The starting design was a nanobody, and its target was an anti-anti-sigma factor from Cellulomonas.

Target sequence: MPPATPSDHRGPAGEVTTRTGTSDGIVVVLTGEVDAGLQPQMDAALDAVVRSGGAGGLVVDAEELTYIDSVGVSFLLRLREHTGGGRLTVLGTPPRVRTLLDLIGVTSRFDLHDRI

Starting nanobody sequence: QVQLVESGGGSVQAGGSLRLSCAASGNTDGIFAMGWFRQGPGKEREGVASIFLRAGATYYTDSVKGRFTISQDNAKNTIYLQMNSLKPEDTAMYFCAGARKRPDDDSRNKIKPYWGRGTQVTVSS

Predicted structure:
Amino acid sequence: MPPATPSDHRGPAGEVTTRTGTSDGIVVVLTGEVDAGLQPQMDAALDAVVRSGGAGGLVVDAEELTYIDSVGVSFLLRLREHTGGGRLTVLGTPPRVRTLLDLIGVTSRFDLHDRI
Amino acid sequence: QVQLVESGGGSVQAGGSLRLSCAASGNTDGIFAMGWFRQGPGKEREGVASIFLRAGATYYTDSVKGRFTISQDNAKNTIYLQMNSLKPEDTAMYFCAGARKRPDDDSRNKIKPYWGRGTQVTVSS
Repeated sequence: MPPATPSDHRGPAGEVTTRTGTSDGIVVVLTGEVDAGLQPQMDAALDAVVRSGGAGGLVVDAEELTYIDSVGVSFLLRLREHTGGGRLTVLGTPPRVRTLLDLIGVTSRFDLHDRI
Repeated sequence: QVQLVESGGGSVQAGGSLRLSCAASGNTDGIFAMGWFRQGPGKEREGVASIFLRAGATYYTDSVKGRFTISQDNAKNTIYLQMNSLKPEDTAMYFCAGARKRPDDDSRNKIKPYWGRGTQVTVSS
């Protein structure tokens, strides 16, 4: 069966959400495949980060992340703009996503932590 | 079953230009990103420029921004690196790399990297 134009990958749908971290910062949670189909969720998460004003910090939880594309990478780089020019901390980075970030040459903009 | 072949390397004086090419052949379905890395004498390999093939988004390391341009020709399964205003510090072996979303059977959608053999760029002062 040829692949459909949308992602007919049979895997779990992706998700981008936010929650409050232990220091009252924002944790952006990435689950499954993060691509252009999640633009509204990414926009909502970025809006929440902007409204927080950076108090308490910003961390990305990638424990359940399986895939990102150029839209997902752009989203991460936009989040990084709200770390005061520092590296964006990403927890639970899967090896395959780390490999992609290395390959496209953006890894230095992130503080990548392996999965526990 | 993807092969990446670089060409266009060589020697040039500082201030000069070179254009690198990387042609992909074999089972190229599923390649969604390609890019250039370099490794200079006594240095670790570093990313230079990359491109997401469908979206056209590009990324560059800071030291080459404004001087290097990555581009693609989809009809030829080829990417290019136009290198202008070359400096001796750009001297390195340049490698083409590609990322392929594996056509694995099920839900894994794993990414498999591919590397070319490299082409030498030497910039003399």

Residues are numbered sequentially along each chain, not by an antibody convention. Every structure and every change in binding described here came from prediction, not experiment.

The nanobody sat against a largely hydrophobic, helical surface. From its framework, F37 lay against the target's D102 and L103, and W115 against L103. In CDR1, F32 touched the target's L100. In CDR2, S50 hydrogen-bonded to the backbone of the target's I104, F52 covered D69, S70 and I104, and Y59 rested on V73, L77 and V106. In CDR3, A97, I111 and P113 met the target's L103, L100 and T99 respectively, while K101 lay against Y67 and formed a salt bridge with E33.

Each round edited the nanobody and compared the result with the working design, the best found up to that point.

## Round 1: positions 50 and 99

The edits S to I at position 50 and A to V at position 99 together scored below the starting design. S50, in CDR2, had fitted against the target's I104 and hydrogen-bonded to its backbone, while A99, in CDR3, had only grazed L100 and L103. The variant could not be placed reliably on the target. Isoleucine lacks serine's hydroxyl and both edits added bulk, but their effects could not be separated.

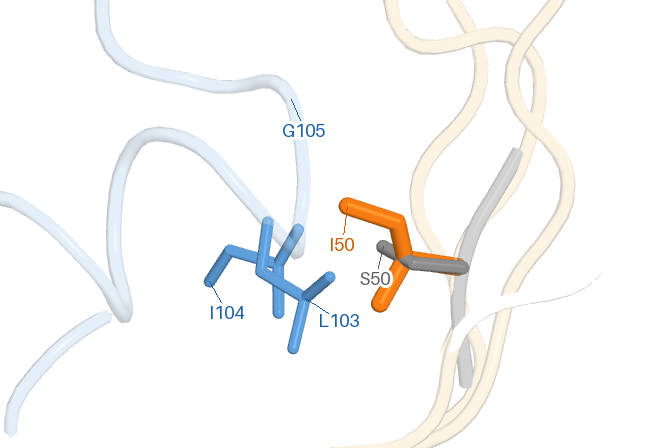
S to I at position 50, overlaid on the earlier pose near the target's L103, I104 and G105, with the old side chain gray, the new one orange and target residues blue. Throughout, dashed lines are the polar contacts of just the one model drawn; a bond that most other predictions lack is treated as absent in the text.

## Round 2: position 50

Changing S to K at position 50 was computed to be unfavorable. No dependable pose emerged, so the lysine's contacts were unknown. The serine's place against the target's I104 probably suited a small polar group better than a long, charged chain.

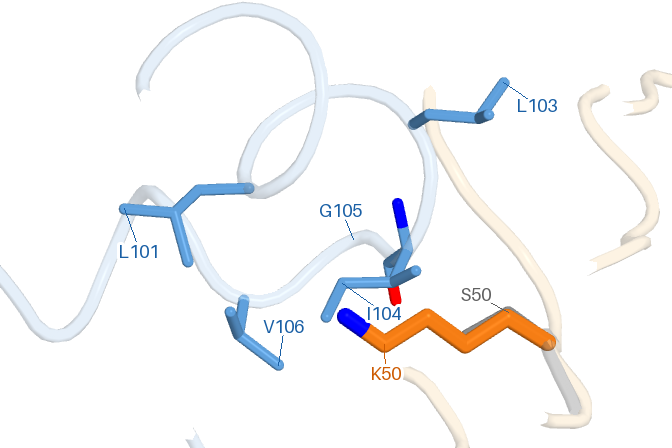
S to K at position 50, overlaid on the earlier pose near the target's L101 and L103 to V106.

## Round 3: positions 50 and 111

With S to K at position 50 and I to L at position 111, the variant scored below the working design. I111, in CDR3, had rested on the target's L100, and the new binding arrangement was uncertain. Lysine alone had already been unfavorable, so this showed only that leucine did not rescue it. The starting sequence remained the working design.

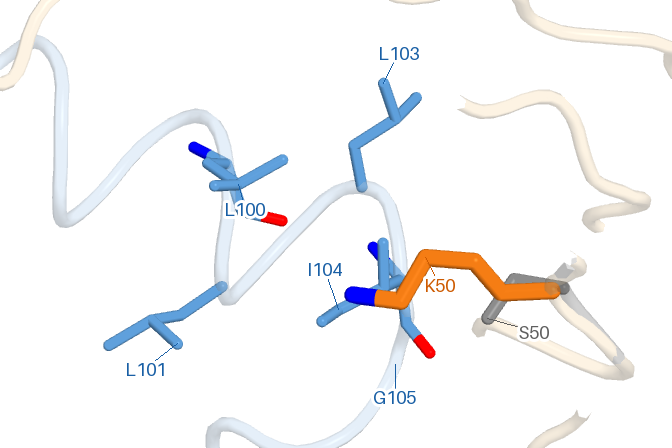
S to K at position 50, overlaid on the earlier pose near the target's L100, L101 and L103 to G105.

## Round 4: position 55

The edit A to D at position 55 scored far above the working design and was carried forward. This CDR2 alanine had scarcely reached the target's S70, whereas aspartate hydrogen-bonded to it, a carboxylate being a good acceptor for a serine hydroxyl.

The pose also moved. The nanobody's F32 gained contact with the target's Y67, and its K110 formed a salt bridge with E33, while Y59 left V73 and I111 left L100. The predicted gain may have reflected this reseating as well as the new bond.

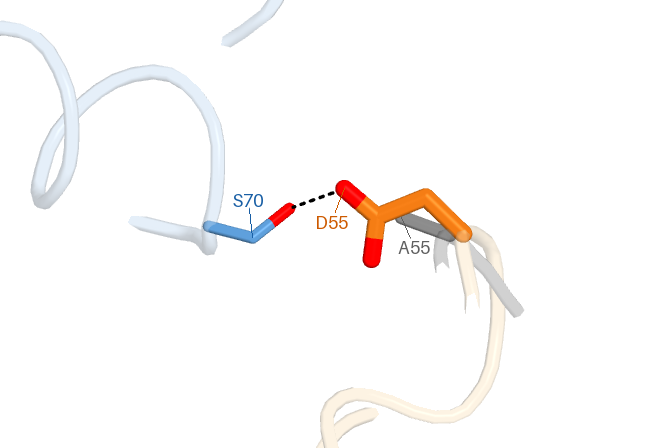
A to D at position 55, with the target's S70.

## Round 5: position 32

F to Y at position 32 was computed to be strongly favorable, and the variant became the working design. The CDR1 phenylalanine had lain against the target's Y67 and L100. Tyrosine kept both, reached D69 and hydrogen-bonded to the backbone of I68. Elsewhere, the nanobody's I111 picked up the target's V97. The added hydroxyl likely helped by anchoring the ring to an exposed loop backbone without sacrificing its hydrophobic contacts.

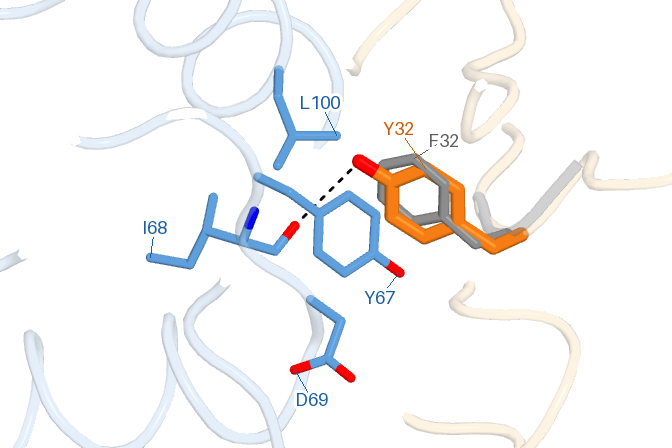
F to Y at position 32, with the target's Y67, I68, D69 and L100.

## Round 6: positions 99 and 110

Combining A to L at position 99 with K to V at position 110, both in CDR3, scored far below the working design. Leucine made fuller contact than alanine, pressing on the target's T99, L100 and L103. However, K110 had formed a salt bridge with the target's E33 and a backbone-to-backbone hydrogen bond with T66, and valine merely brushed P95. The nanobody also lost the S50 hydrogen bond and the contact of A97 with the target's L103. Extra packing at one position did not guarantee a better interface overall.

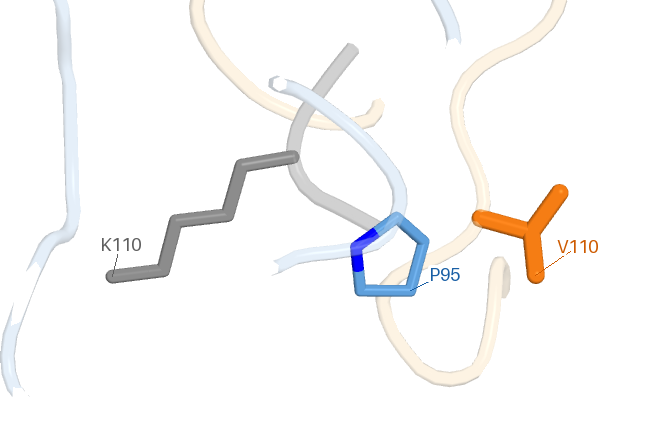
K to V at position 110 near the target's P95, with the old nanobody overlaid on the new pose.

## Round 7: position 110

On its own, K to V at position 110 was computed to be strongly unfavorable. Valine settled against the target's P95, giving up the lysine's links to E33 and T66, and the nanobody's A97 and N109 lost contact with L103 and R96. A short, neutral side chain cannot replace a salt bridge, and losing that tether plausibly let CDR3 slip. This edit was enough for a large predicted loss, leaving the effect of leucine at position 99 unresolved.

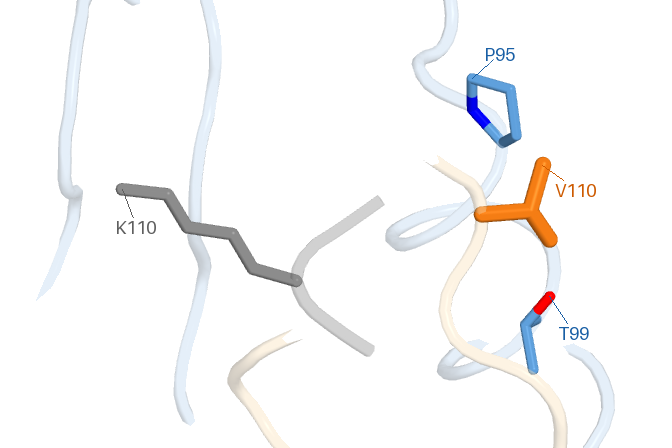
K to V at position 110 near the target's P95 and T99, with the old nanobody overlaid on the new pose.

## Round 8: position 52

Replacing F with H at position 52 scored far below the working design. The CDR2 phenylalanine had bridged the target's D69, S70 and I104, and the histidine variant had no trustworthy pose. A smaller, more polar ring was presumably a poor cover for the hydrophobic I104.

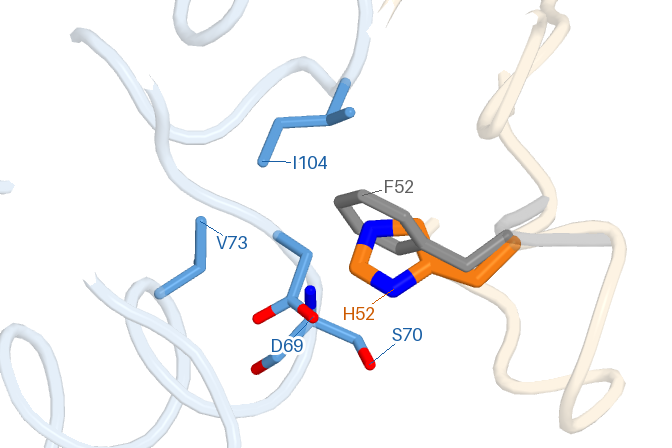
F to H at position 52, overlaid on the earlier pose near the target's D69, S70, V73 and I104.

## Round 9: positions 57 and 112

The pair A to I at position 57 and K to D at position 112 scored above the working design, and both edits were kept. In CDR2, isoleucine only skimmed the target's S70, as alanine had. In CDR3, K112 had been at the fringe of the target's R96, positive beside positive, whereas aspartate formed a salt bridge with it. The nanobody's R102 also came near R96, a possible repulsion. The charge reversal offered the more obvious explanation, but neither edit was tested alone.

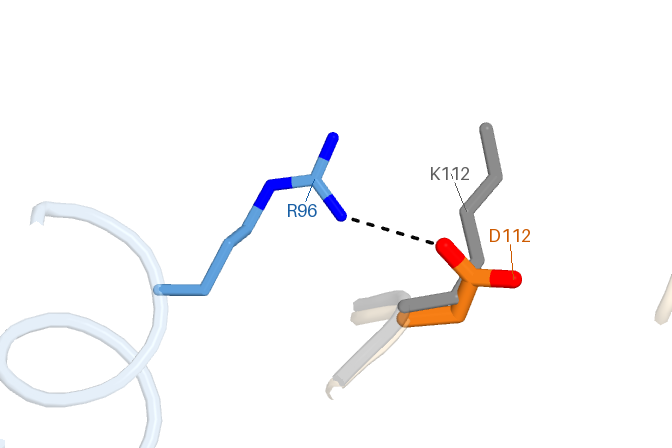
K to D at position 112, with the target's R96.

## Round 10: positions 32 and 57

Together, Y to S at position 32 and I to L at position 57 were computed to be highly unfavorable. Serine just reached the target's Y67, losing the tyrosine's packing and its hydrogen bond to I68. Leucine remained marginal, near the target's S70 and S74. New contacts from the nanobody's S50 to L103 and I111 to L100 did not compensate. The missing ring was the likelier cause, although the pairing left this unproven.

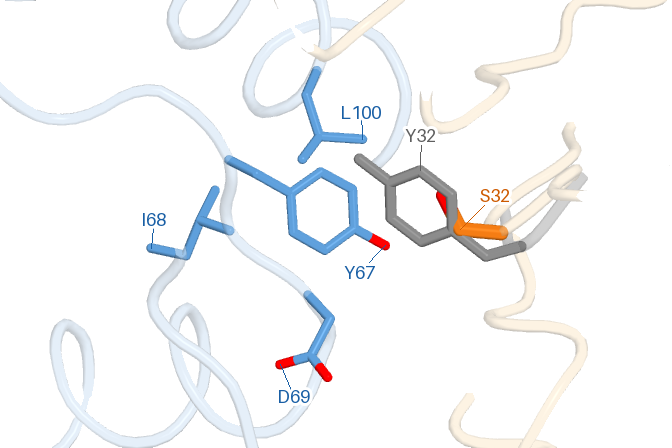
Y to S at position 32, with the target's Y67, I68, D69 and L100.

## Round 11: position 52

The variant with F to Y at position 52 scored far below the working design. Phenylalanine had been lying against the target's D69, S70, V73 and I104, and with tyrosine no convincing pose was found. Taken with the histidine result, this suggested a snug site with little tolerance for polar groups on the ring. The same substitution had been favorable at position 32, where the hydroxyl found a partner.

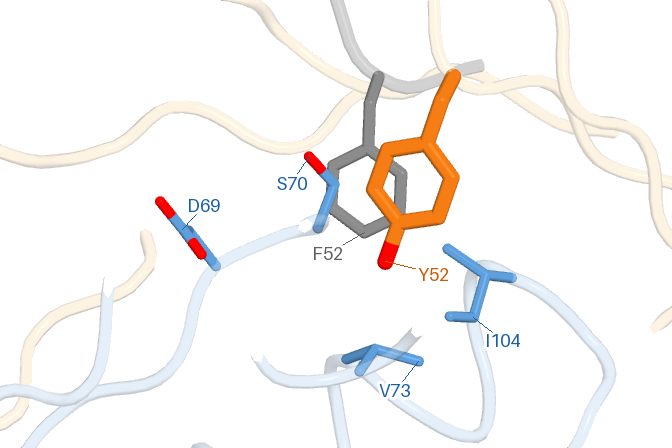
F to Y at position 52, overlaid on the earlier pose near the target's D69, S70, V73 and I104.

## Round 12: position 32

A strongly unfavorable change was computed for Y to I at position 32. Isoleucine retained the target's L100 but lost Y67, D69 and the hydrogen bond to I68. The nanobody shifted, making some new contacts but breaking the salt bridge from its K101 to the target's E33 and the packing of F37 and A97 on D102 and L103. Hydrophobicity alone seemed insufficient here without the tyrosine's reach and hydroxyl.

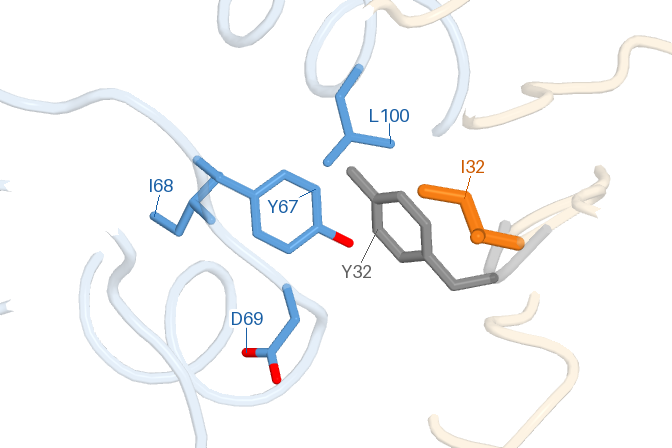
Y to I at position 32, with the target's Y67, I68, D69 and L100.

## Round 13: position 111

The edit I to N at position 111 scored far below the working design. Isoleucine had nestled among the target's Y67, R96 and V97, with its backbone hydrogen-bonded to R96. Asparagine held no lasting contact, and the nanobody's A97 and N109 came away from the target's L103 and R96. A polar amide probably could not replace the hydrophobic side chain that had seated this part of CDR3.

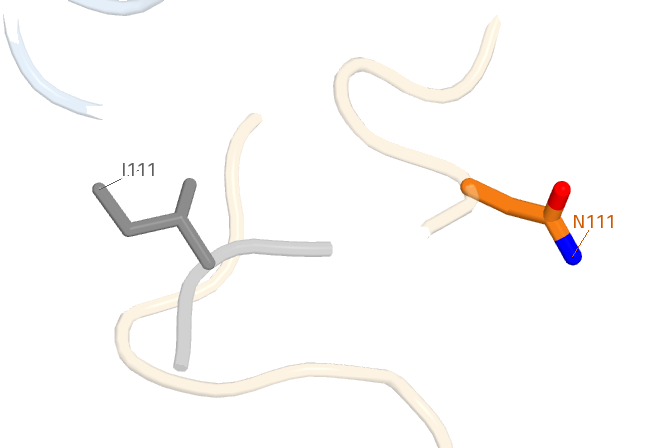
I to N at position 111, with the old nanobody overlaid on the new pose and no target residue close enough to draw.

## Round 14: position 54

With R to K at position 54, the variant scored about level with the working design, which was retained. Neither residue at this CDR2 position made persistent contact with the target, and the positive charge was preserved, so little change was to be expected.

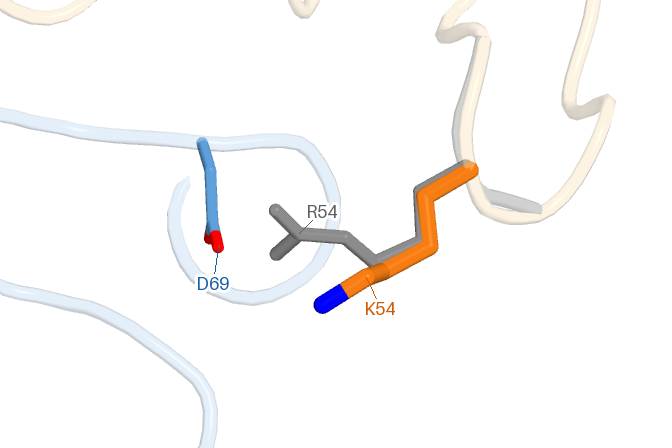
R to K at position 54, with the target's D69.

## Round 15: position 55

Changing D to S at position 55 was computed to be unfavorable. Both residues hydrogen-bonded to the target's S70, so the contacts did not explain the difference. Aspartate's charged group may simply have been the stronger acceptor.

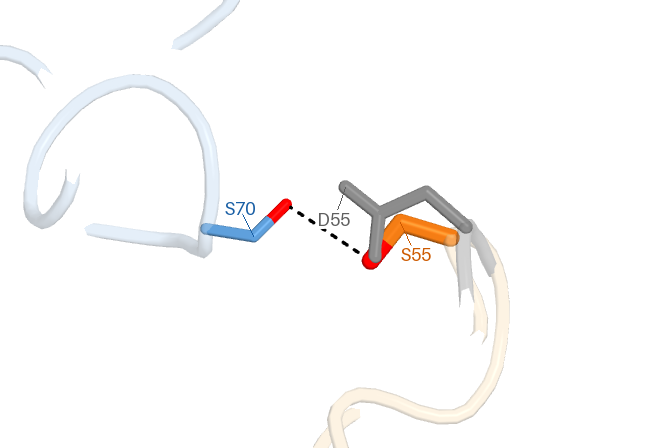
D to S at position 55, with the target's S70.

## Round 16: positions 97 and 108

The CDR3 edits A to D at position 97 and R to Q at position 108 jointly scored far below the working design. Alanine had fitted against the target's L103, which aspartate hardly contacted. R108 had formed a salt bridge with the target's E64, despite lying near the like-charged R115, and glutamine kept no stable contact. The pose changed, and the hydrogen bonds from the nanobody's Y32 and S50 disappeared. Placing a charge beside leucine and removing a salt bridge were both plausible causes.

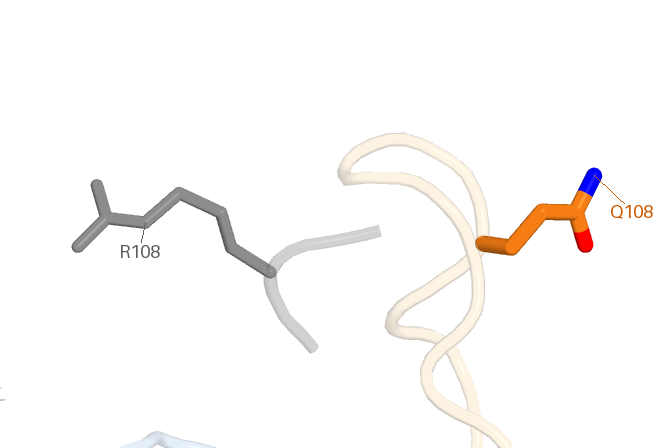
R to Q at position 108, with the old nanobody overlaid on the new pose and no target residue close enough to draw.

## The final design

The best design came from round 9 and carried F to Y at position 32, A to D at position 55, A to I at position 57 and K to D at position 112. It scored far above the start, with a confidently predicted interface.

Final nanobody sequence: QVQLVESGGGSVQAGGSLRLSCAASGNTDGIYAMGWFRQGPGKEREGVASIFLRDGITYYTDSVKGRFTISQDNAKNTIYLQMNSLKPEDTAMYFCAGARKRPDDDSRNKIDPYWGRGTQVTVSS

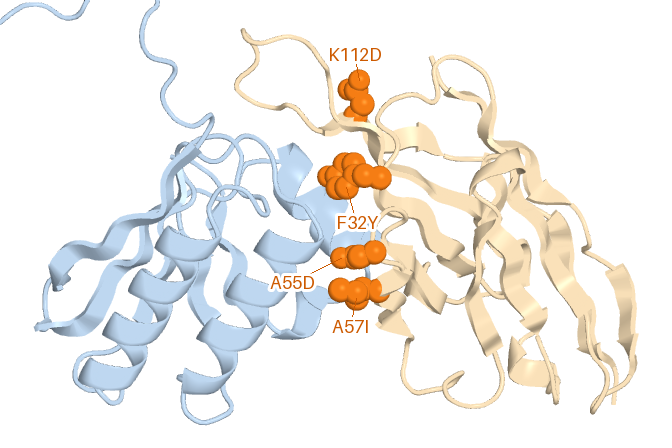
The whole final complex, with the target pale blue, the nanobody pale orange and side chains that differ from the start as orange spheres.

The predictions favored hydrophobic cover over the target's helices, secured by polar contacts around the edges. The nanobody positions with the clearest support were Y32, spanning the target's Y67 and L100 and bonding to the I68 backbone; F52, a nonpolar ring over V73 and I104; D55, an acceptor for S70; K110, a positive partner for E33; and hydrophobic I111, against Y67 and V97. Small, polar S50 also appeared suited to the target's I104 backbone.

Paired edits gave weaker support for the nanobody's D112 opposite the target's R96, R108 opposite E64 and small A97 against L103. The nanobody's F37, Y59 and K101 contributed contacts but were never varied, and the value of I57 remained uncertain.

The predictions argued against bulk at nanobody position 50, polar rings at 52, nonaromatic residues at 32, a polar side chain at 111 and giving up the charge at 55 or 110. Added polar groups fared best where the target offered a partner and the existing packing was largely preserved.